A minibinder for the biotin carboxyl carrier protein

The target is the biotin carboxyl carrier protein of acetyl-CoA carboxylase, which carries biotin between the enzyme's two catalytic sites. The site considered here is a surface of strands and loops, with hydrophobic side chains set among several acidic residues and a few lysines.

Target sequence: MVGTFYRSPAPGAAAFAEVGQTVSVGDTVCIVEAMKMMNQIEADKSGVIKAILVEDGEPVEFDQPLVIIA

The binder is a helical protein of 93 residues, starting from this sequence: NNKLKAILKILIALFARMIRILKSPDPNYVEKLEKLAKKSEKAAAKIKDSARAKKSVEQAKKAVEVAPEDSKETLAEVIEFHARKLKEILAAQ

In silico complex, binder last:
């Protein structure tokens, strides 16, 4: 288990990305918190967010697919 | 738990079939993956004692449902990741 998945930078804040949103390479799509560090996860391609595979507060592992961009 | 082990073996076999379809030039792969994802969901619904396995099947199913034709490689990566997780869960039993 590597960290905890969050869609927003803080409780109550708007999510970085929503399903249906167009993103570009480098756009922040979520955060993974590990060891009290908040790691911003960036889109690795441009396209539309088709799915967000993980829920807020869920544990995630190394190399786990988090989003689908097409 | 022998029931969990049996279900995990079924799920691993279904995921392996999905991966083979994704790596082949099958023009009907979307329909075949949807059928396999439904079978996987039905098998996972019988699991009572592994939230990790159920979540892996749910995430794989969600990926299959949204996958456009140009995302076969991404879909394969998702399915392969979760197939590995299911094998790890089985090995820990």
């Amino acid at each position: 288990m590597v960290g905890t998945f969050y869609r927003s930078p803080a409780p109550g804040a708007a999510a970085f990305a929503e399903v249906g949103q167009t993103v570009s390479v480098g756009d922040t799509v979520c955060i993974v918190e590990a060891m009290k560090m908040m790691n911003q996860i960036e889109a690795d391609k441009s396209g539309v967010i088709k799915a967000i595979l993980v829920e807020d507060g869920e544990p995630v592992e190394f190399d786990q697919p988090l989003v689908i961009i097409a | 738990n022998n029931k969990l082990k049996a279900i995990l073996k079924i799920l691993i076999a279904l995921f392996a079939r999905m991966i083979r379809i994704l790596k082949s030039p099958d023009p009907n792969y979307v329909e075949k993956l949807e059928k396999l994802a439904k079978k996987s969901e039905k098998a996972a619904a019988k699991i009572k004692d592994s939230a990790r396995a159920k979540k892996s099947v749910e995430q794989a199913k969600k990926a299959v449902e949204v996958a456009p034709e140009d995302s076969k490689e991404t879909l394969a990566e998702v399915i392969e990741f979760h197939a590995r997780k299911l094998k790890e869960i089985l090995a820990a039993q």

All structures and binding effects here are computed, not measured, and may be mistaken.

In the starting model, the binder meets the target with helices 3 and 4. They lie across the target's A51, L53, P65 and I68, with its E58, E61, D63 and Q64 toward one end of the site and its K50 toward the other. Each variant is made from the best design so far, called the working design, and is judged against it.

1. With the starting design as the baseline, P68L lowers predicted affinity for the target. The binder's P68, near the end of helix 3, rests against target A70. The leucine variant cannot be placed reliably on the target, so there are no new contacts to interpret. Proline restricts the backbone, and leucine may change how the helix ends, but that is an inference. Proline stays.

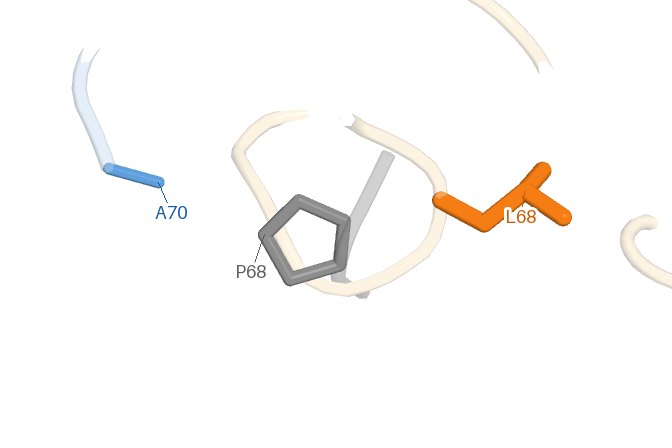
P68L beside target A70, laid onto the earlier pose, with the old side chain in gray, the new one in orange and the target in blue. Here and below, any dashes link polar atoms that lie close in one sampled model; the discussion ignores those that don't recur across predictions.

2. Given V78I, modelled binding to the target drops. V78, on binder helix 4, sits against the target's L53 and P65, a good chemical match for a small aliphatic side chain. Isoleucine is only one carbon larger, yet the variant has no dependable binding orientation. The contacts do not explain why so modest a replacement matters, and valine is retained.

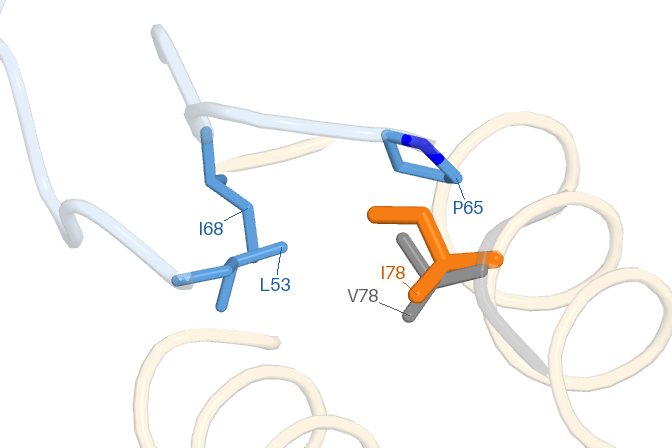
V78I laid onto the earlier pose, with target L53, P65 and I68.

3. In comparison to the working design, the binder carrying Q59M shows a loss of predicted affinity. Q59, on helix 3, lies against target L53 and hydrogen bonds both to that residue's backbone and to target Q64. With methionine, the binder's placement becomes uncertain. Methionine has a similar reach but no amide, so the likely cost is the hydrogen bonding that helps set the helix in position. Glutamine stays.

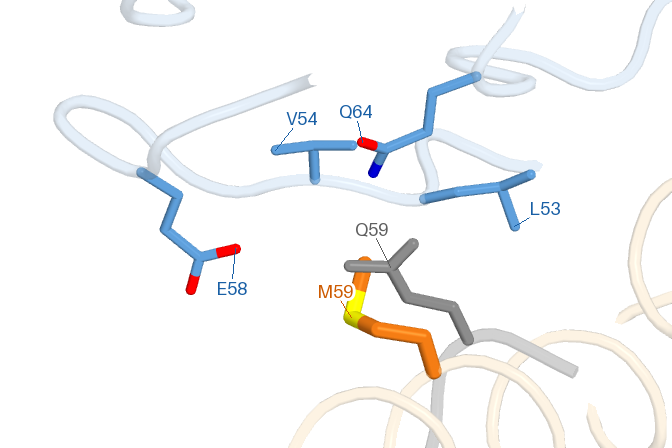
Q59M with target L53, V54, E58 and Q64.

4. Against the same baseline, V78F lowers computed affinity. The valine's contacts with target L53 and P65 give way to a complex too uncertain to read. A rigid phenyl ring may need more room than there is between helix 4 and these residues, and the replacement is set aside.

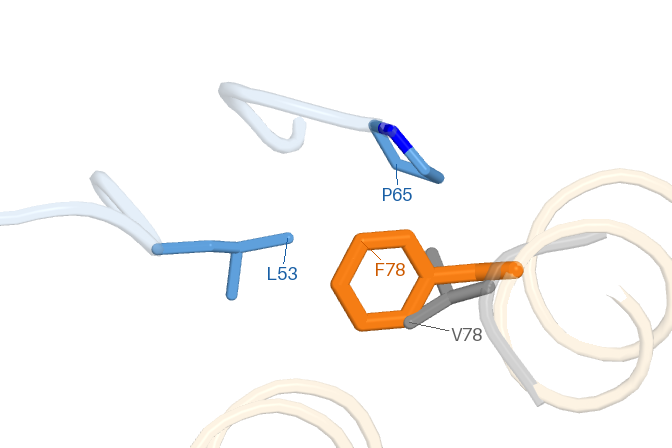
V78F superposed on the earlier pose, beside target L53 and P65.

5. With K55T, binding is predicted to drop. The binder's K55 reaches from helix 3 to lie along target E58 and form a salt bridge with it. The threonine variant settles into no trustworthy arrangement. Threonine is short, uncharged and less comfortable in a helix, and any of these could contribute. The starting sequence remains the working design.

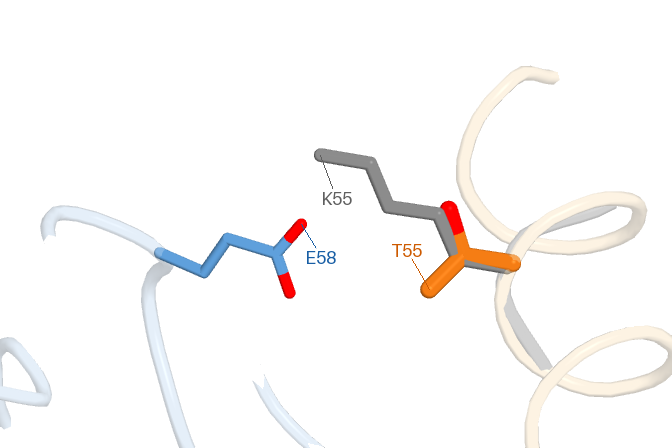
K55T laid onto the earlier pose, beside target E58.

6. Compared with the working design, the binder carrying F81W shows a gain in predicted affinity. F81, on helix 4, covers the target loop formed by D63, Q64 and P65. Tryptophan keeps those contacts and extends to target E61. Even a polar loop offers backbone and methylene surface for a ring to lie on, and the larger indole probably covers more of it. F81W is carried forward.

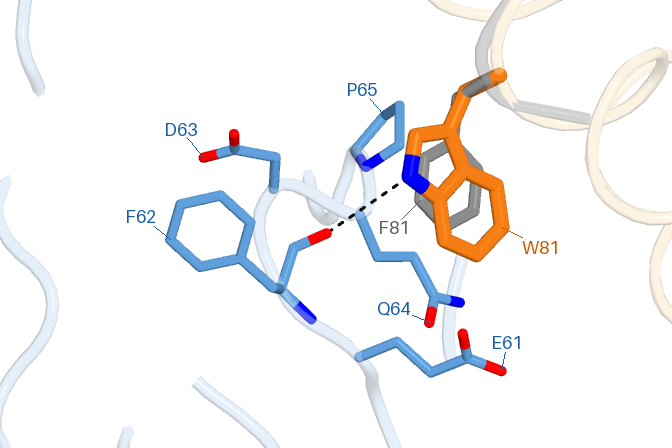
F81W with target E61, F62, D63, Q64 and P65.

7. With the new working design as the baseline, R52Y leaves computed affinity about where it was. R52, on binder helix 3, forms a salt bridge with target E61, whereas tyrosine only grazes target P59. The bridge seems dispensable here, perhaps because the binder's K85 also pairs with that glutamate. With nothing gained, arginine stays.

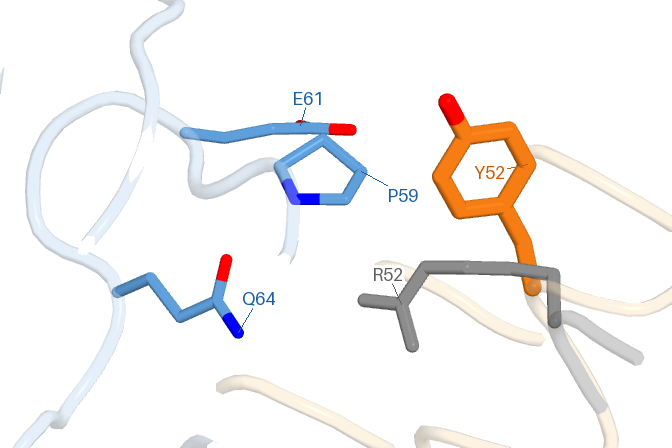
R52Y with target P59, E61 and Q64.

8. Given V78I, now alongside W81, predicted binding stays level. In this model the valine touches target P65. Isoleucine keeps that contact and adds target I68, while the binder's V66 loses its contact with target K50, so gain and loss may cancel. The same replacement is unfavorable in the starting design, which suggests that W81 makes the interface more forgiving. Valine is kept.

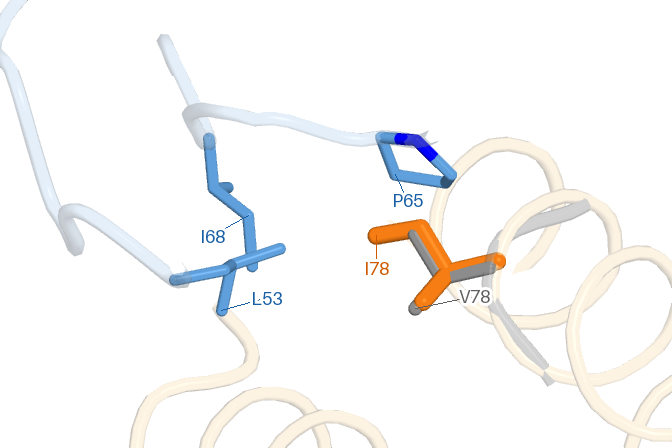
V78I with target L53, P65 and I68.

9. Relative to the working design, the binder carrying K85H shows essentially no change in modelled affinity. K85, on helix 4, makes a salt bridge with target E61, which the shorter, mostly neutral histidine scarcely reaches. The binder's P68 also leaves target A70. Taken with R52Y, this suggests that either bridge to target E61 can be spared individually. Lysine stays.

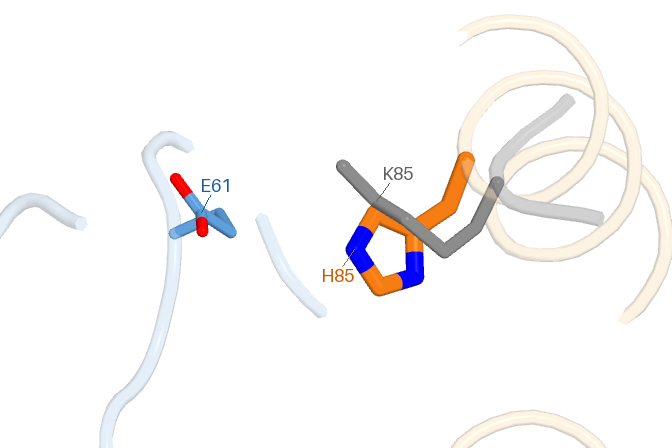
K85H beside target E61.

10. Taking the working design as the baseline, W81Y sharply lowers predicted affinity. The tryptophan spans target E61, D63, Q64 and P65, and with tyrosine the binder has no well-defined position. Like phenylalanine, tyrosine has a single ring, and its hydroxyl apparently cannot substitute for the breadth of the indole. W81 is retained.

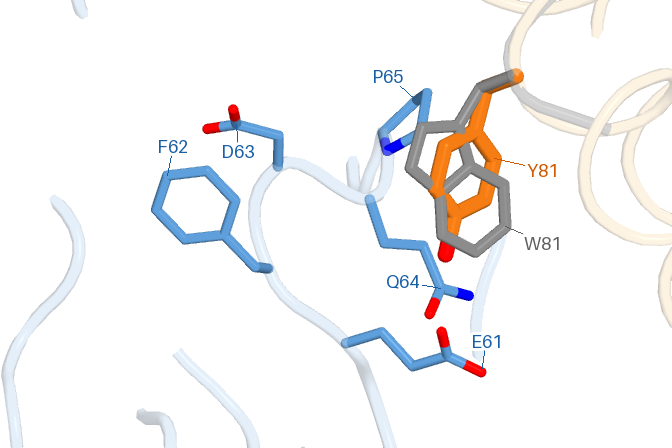
W81Y laid onto the earlier pose, with target E61, F62, D63, Q64 and P65.

11. Given D70I, predicted binding rises by a large margin. D70, in the binder loop between helices 3 and 4, makes no lasting contact with the target. Isoleucine settles against the target's I68 and K50, whose long aliphatic stem can serve as a hydrophobic surface. Elsewhere, binder Q59 gains a hydrogen bond to target E58, binder K62 a salt bridge to target E55, and binder E69 a contact with target K50, while binder P68 leaves target A70. A new hydrophobic anchor in the loop plausibly seats the whole of helix 3 better. D70I joins F81W in the working design.

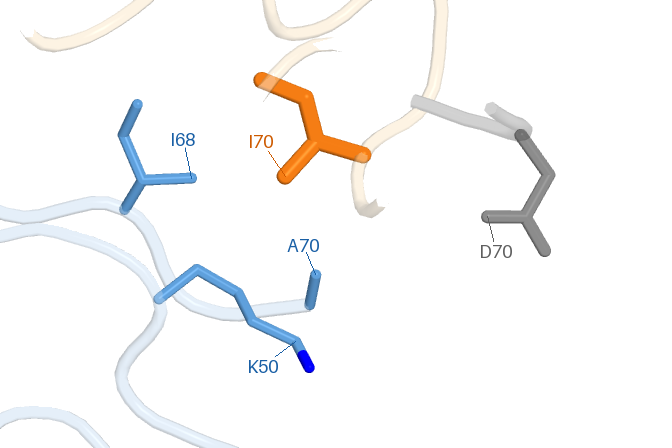
D70I with target K50, I68 and A70, the old binder laid onto the new pose.

12. In comparison to this working design, the binder carrying V66M shows a large loss of computed affinity. V66, on helix 3, touches target A51. Methionine keeps that contact and also reaches target K50, but the binder's E69 no longer lies against that lysine. The longer side chain may be displacing a more useful neighbor, so an added contact need not be a net gain. Valine stays.

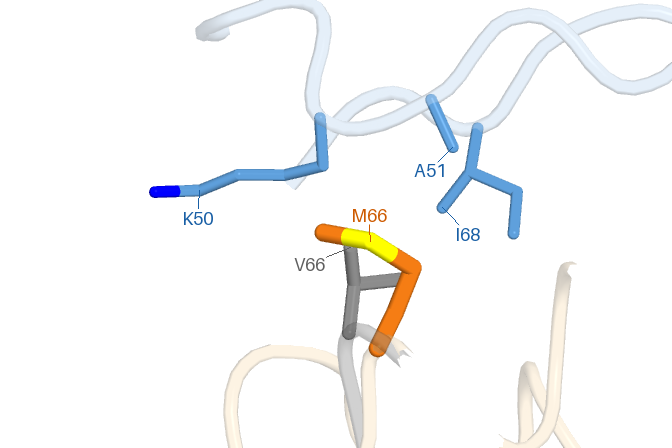
V66M with target K50, A51 and I68.

13. Set against the working design, K39E keeps predicted affinity at baseline. Position 39 is on binder helix 2, and neither lysine nor glutamate makes a persistent contact with the target. The charge reversal is presumably too far from the interface to matter, and it is not carried forward.

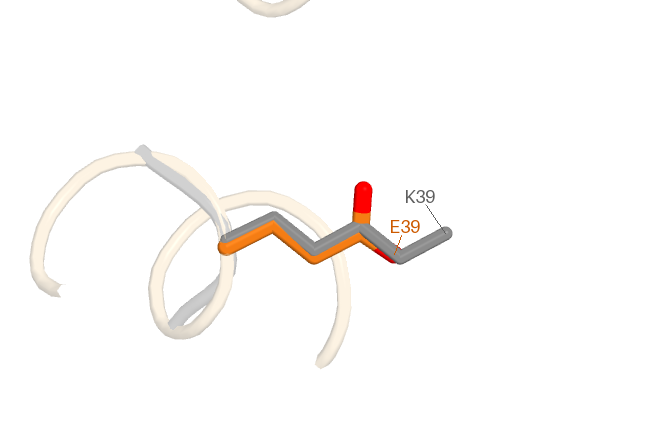
K39E, with no target residue near enough to be drawn.

14. With W81I, modelled binding drops steeply. In the working design, W81 lies over target E61, D63, Q64 and P65 and also hydrogen bonds to the backbone of D63. The isoleucine variant yields no reliable complex. Isoleucine has neither a flat face nor a side-chain hydrogen bond donor, so hydrophobicity alone appears insufficient here. Tryptophan stays.

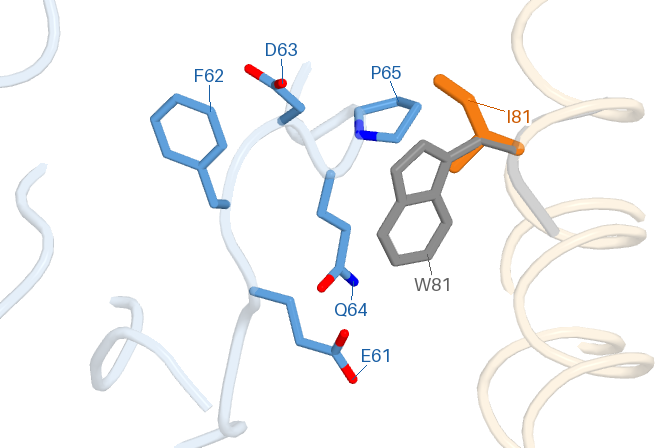
W81I superposed on the earlier pose, with target E61, F62, D63, Q64 and P65.

15. Compared with the working design, the binder carrying V78W shows a large loss of expected affinity. Valine fits against target L53 and P65, while the tryptophan variant cannot be positioned with any certainty. As with phenylalanine at this position, the simplest reading is that a bulky ring holds helix 4 away from the target. The replacement is dropped.

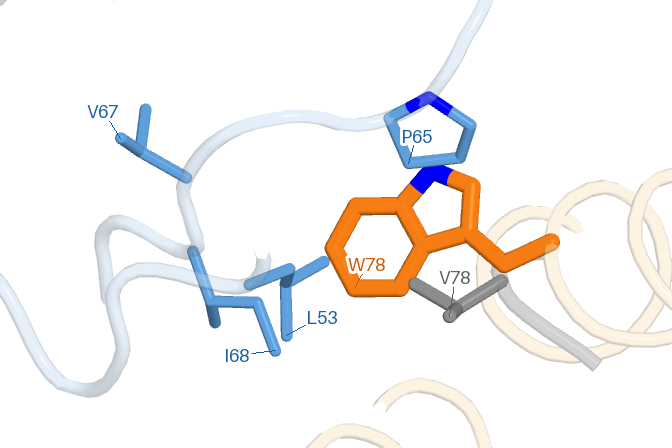
V78W with target L53, P65, V67 and I68.

16. With the working design as the baseline, E69N lowers predicted affinity. E69, at the end of binder helix 3, lies against target K50 and forms a salt bridge with it. Asparagine preserves the contact but has no charge to pair with the lysine, which points to the salt bridge as the useful part. Glutamate stays.

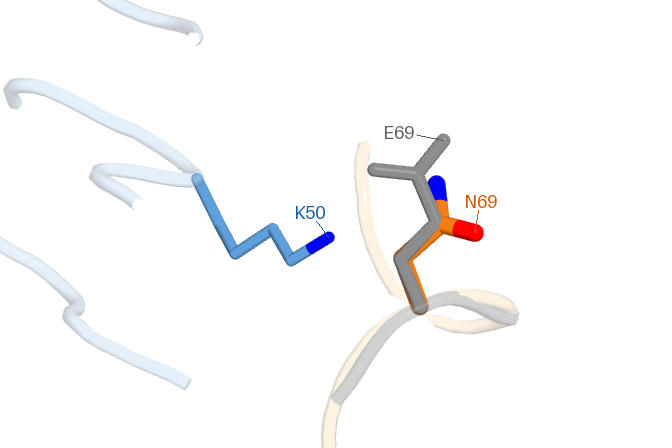
E69N beside target K50.

17. Given K55R, computed binding rises. The binder's lysine contacts target E58 and forms a salt bridge with it. Arginine lies along both E58 and P59 of the target, although the model no longer shows the bridge. The gain may come from the broad guanidinium group covering more of the strand while keeping a positive charge near an acidic surface, which also fits the loss with threonine. K55R is carried forward.

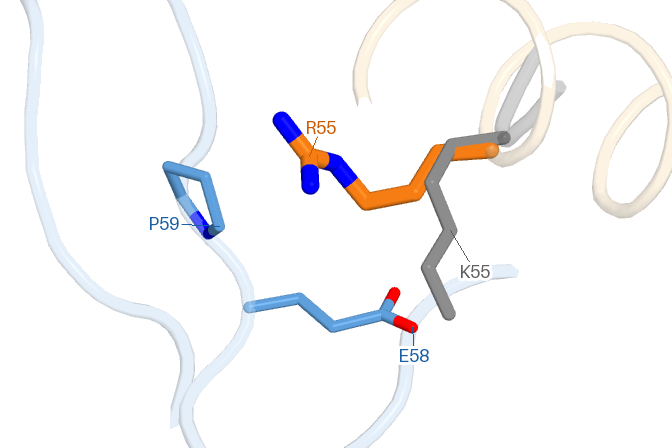
K55R with target E58 and P59.

18. In comparison to the working design, the binder carrying K3R shows no appreciable change in predicted affinity. Position 3, on helix 1, has no sustained contact with the target as either lysine or arginine. Unlike position 55, it seems to offer arginine no target surface to cover, and lysine stays.

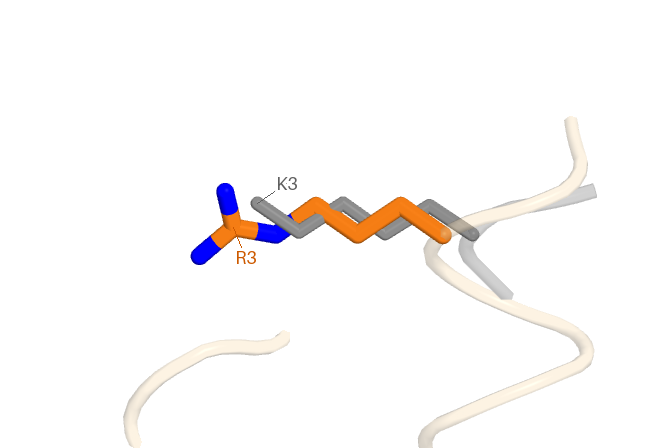
K3R, with no target residue near enough to be drawn.

The best design of the series carries K55R/D70I/F81W. It is predicted to bind far better than the starting design, and its interface is modelled with confidence.

Final sequence: NNKLKAILKILIALFARMIRILKSPDPNYVEKLEKLAKKSEKAAAKIKDSARAKRSVEQAKKAVEVAPEISKETLAEVIEWHARKLKEILAAQ

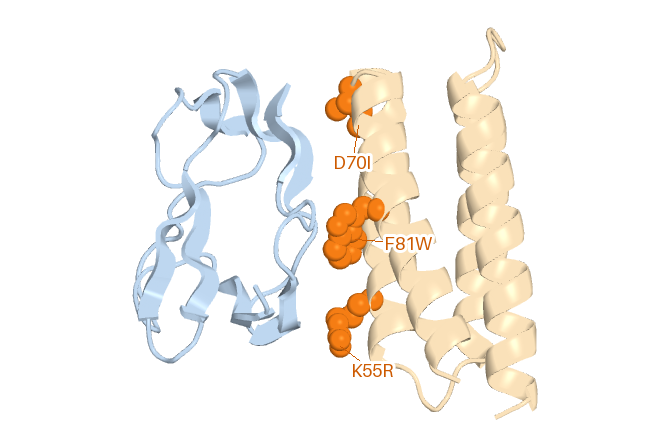
The whole final complex, with the target in pale blue, the binder in pale orange and the side chains of K55R/D70I/F81W as orange spheres.

The predictions favor a binder anchored at both ends of this site. At one end, tryptophan at binder position 81 covers the target's E61, D63, Q64 and P65 and hydrogen bonds to the loop backbone; phenylalanine, tyrosine and isoleucine all rank below it. At the other, isoleucine at binder position 70 gives the target's K50 and I68 a nonpolar partner. Between them, small aliphatic side chains are preferred, with binder V66 against target A51 and binder V78 against target L53 and P65. Methionine at 66 and aromatic rings at 78 are best avoided, and isoleucine at 78 is neutral at best.

Around these anchors, the predictions favor long polar side chains matched to their partners: arginine at 55 along target E58 and P59, glutamine at 59 hydrogen bonding to target E58 and Q64, and glutamate at 69 paired with target K50. Short neutral residues at 55 or 69 and methionine at 59 are disfavored, as is leucine for the binder's P68, at least in the starting design. Binder K62 pairs with target E55, though no variant tests its contribution. The salt bridges from binder R52 and K85 to target E61 each appear expendable when lost alone, and the replacements away from the interface, at binder positions 3 and 39, leave predicted binding about the same.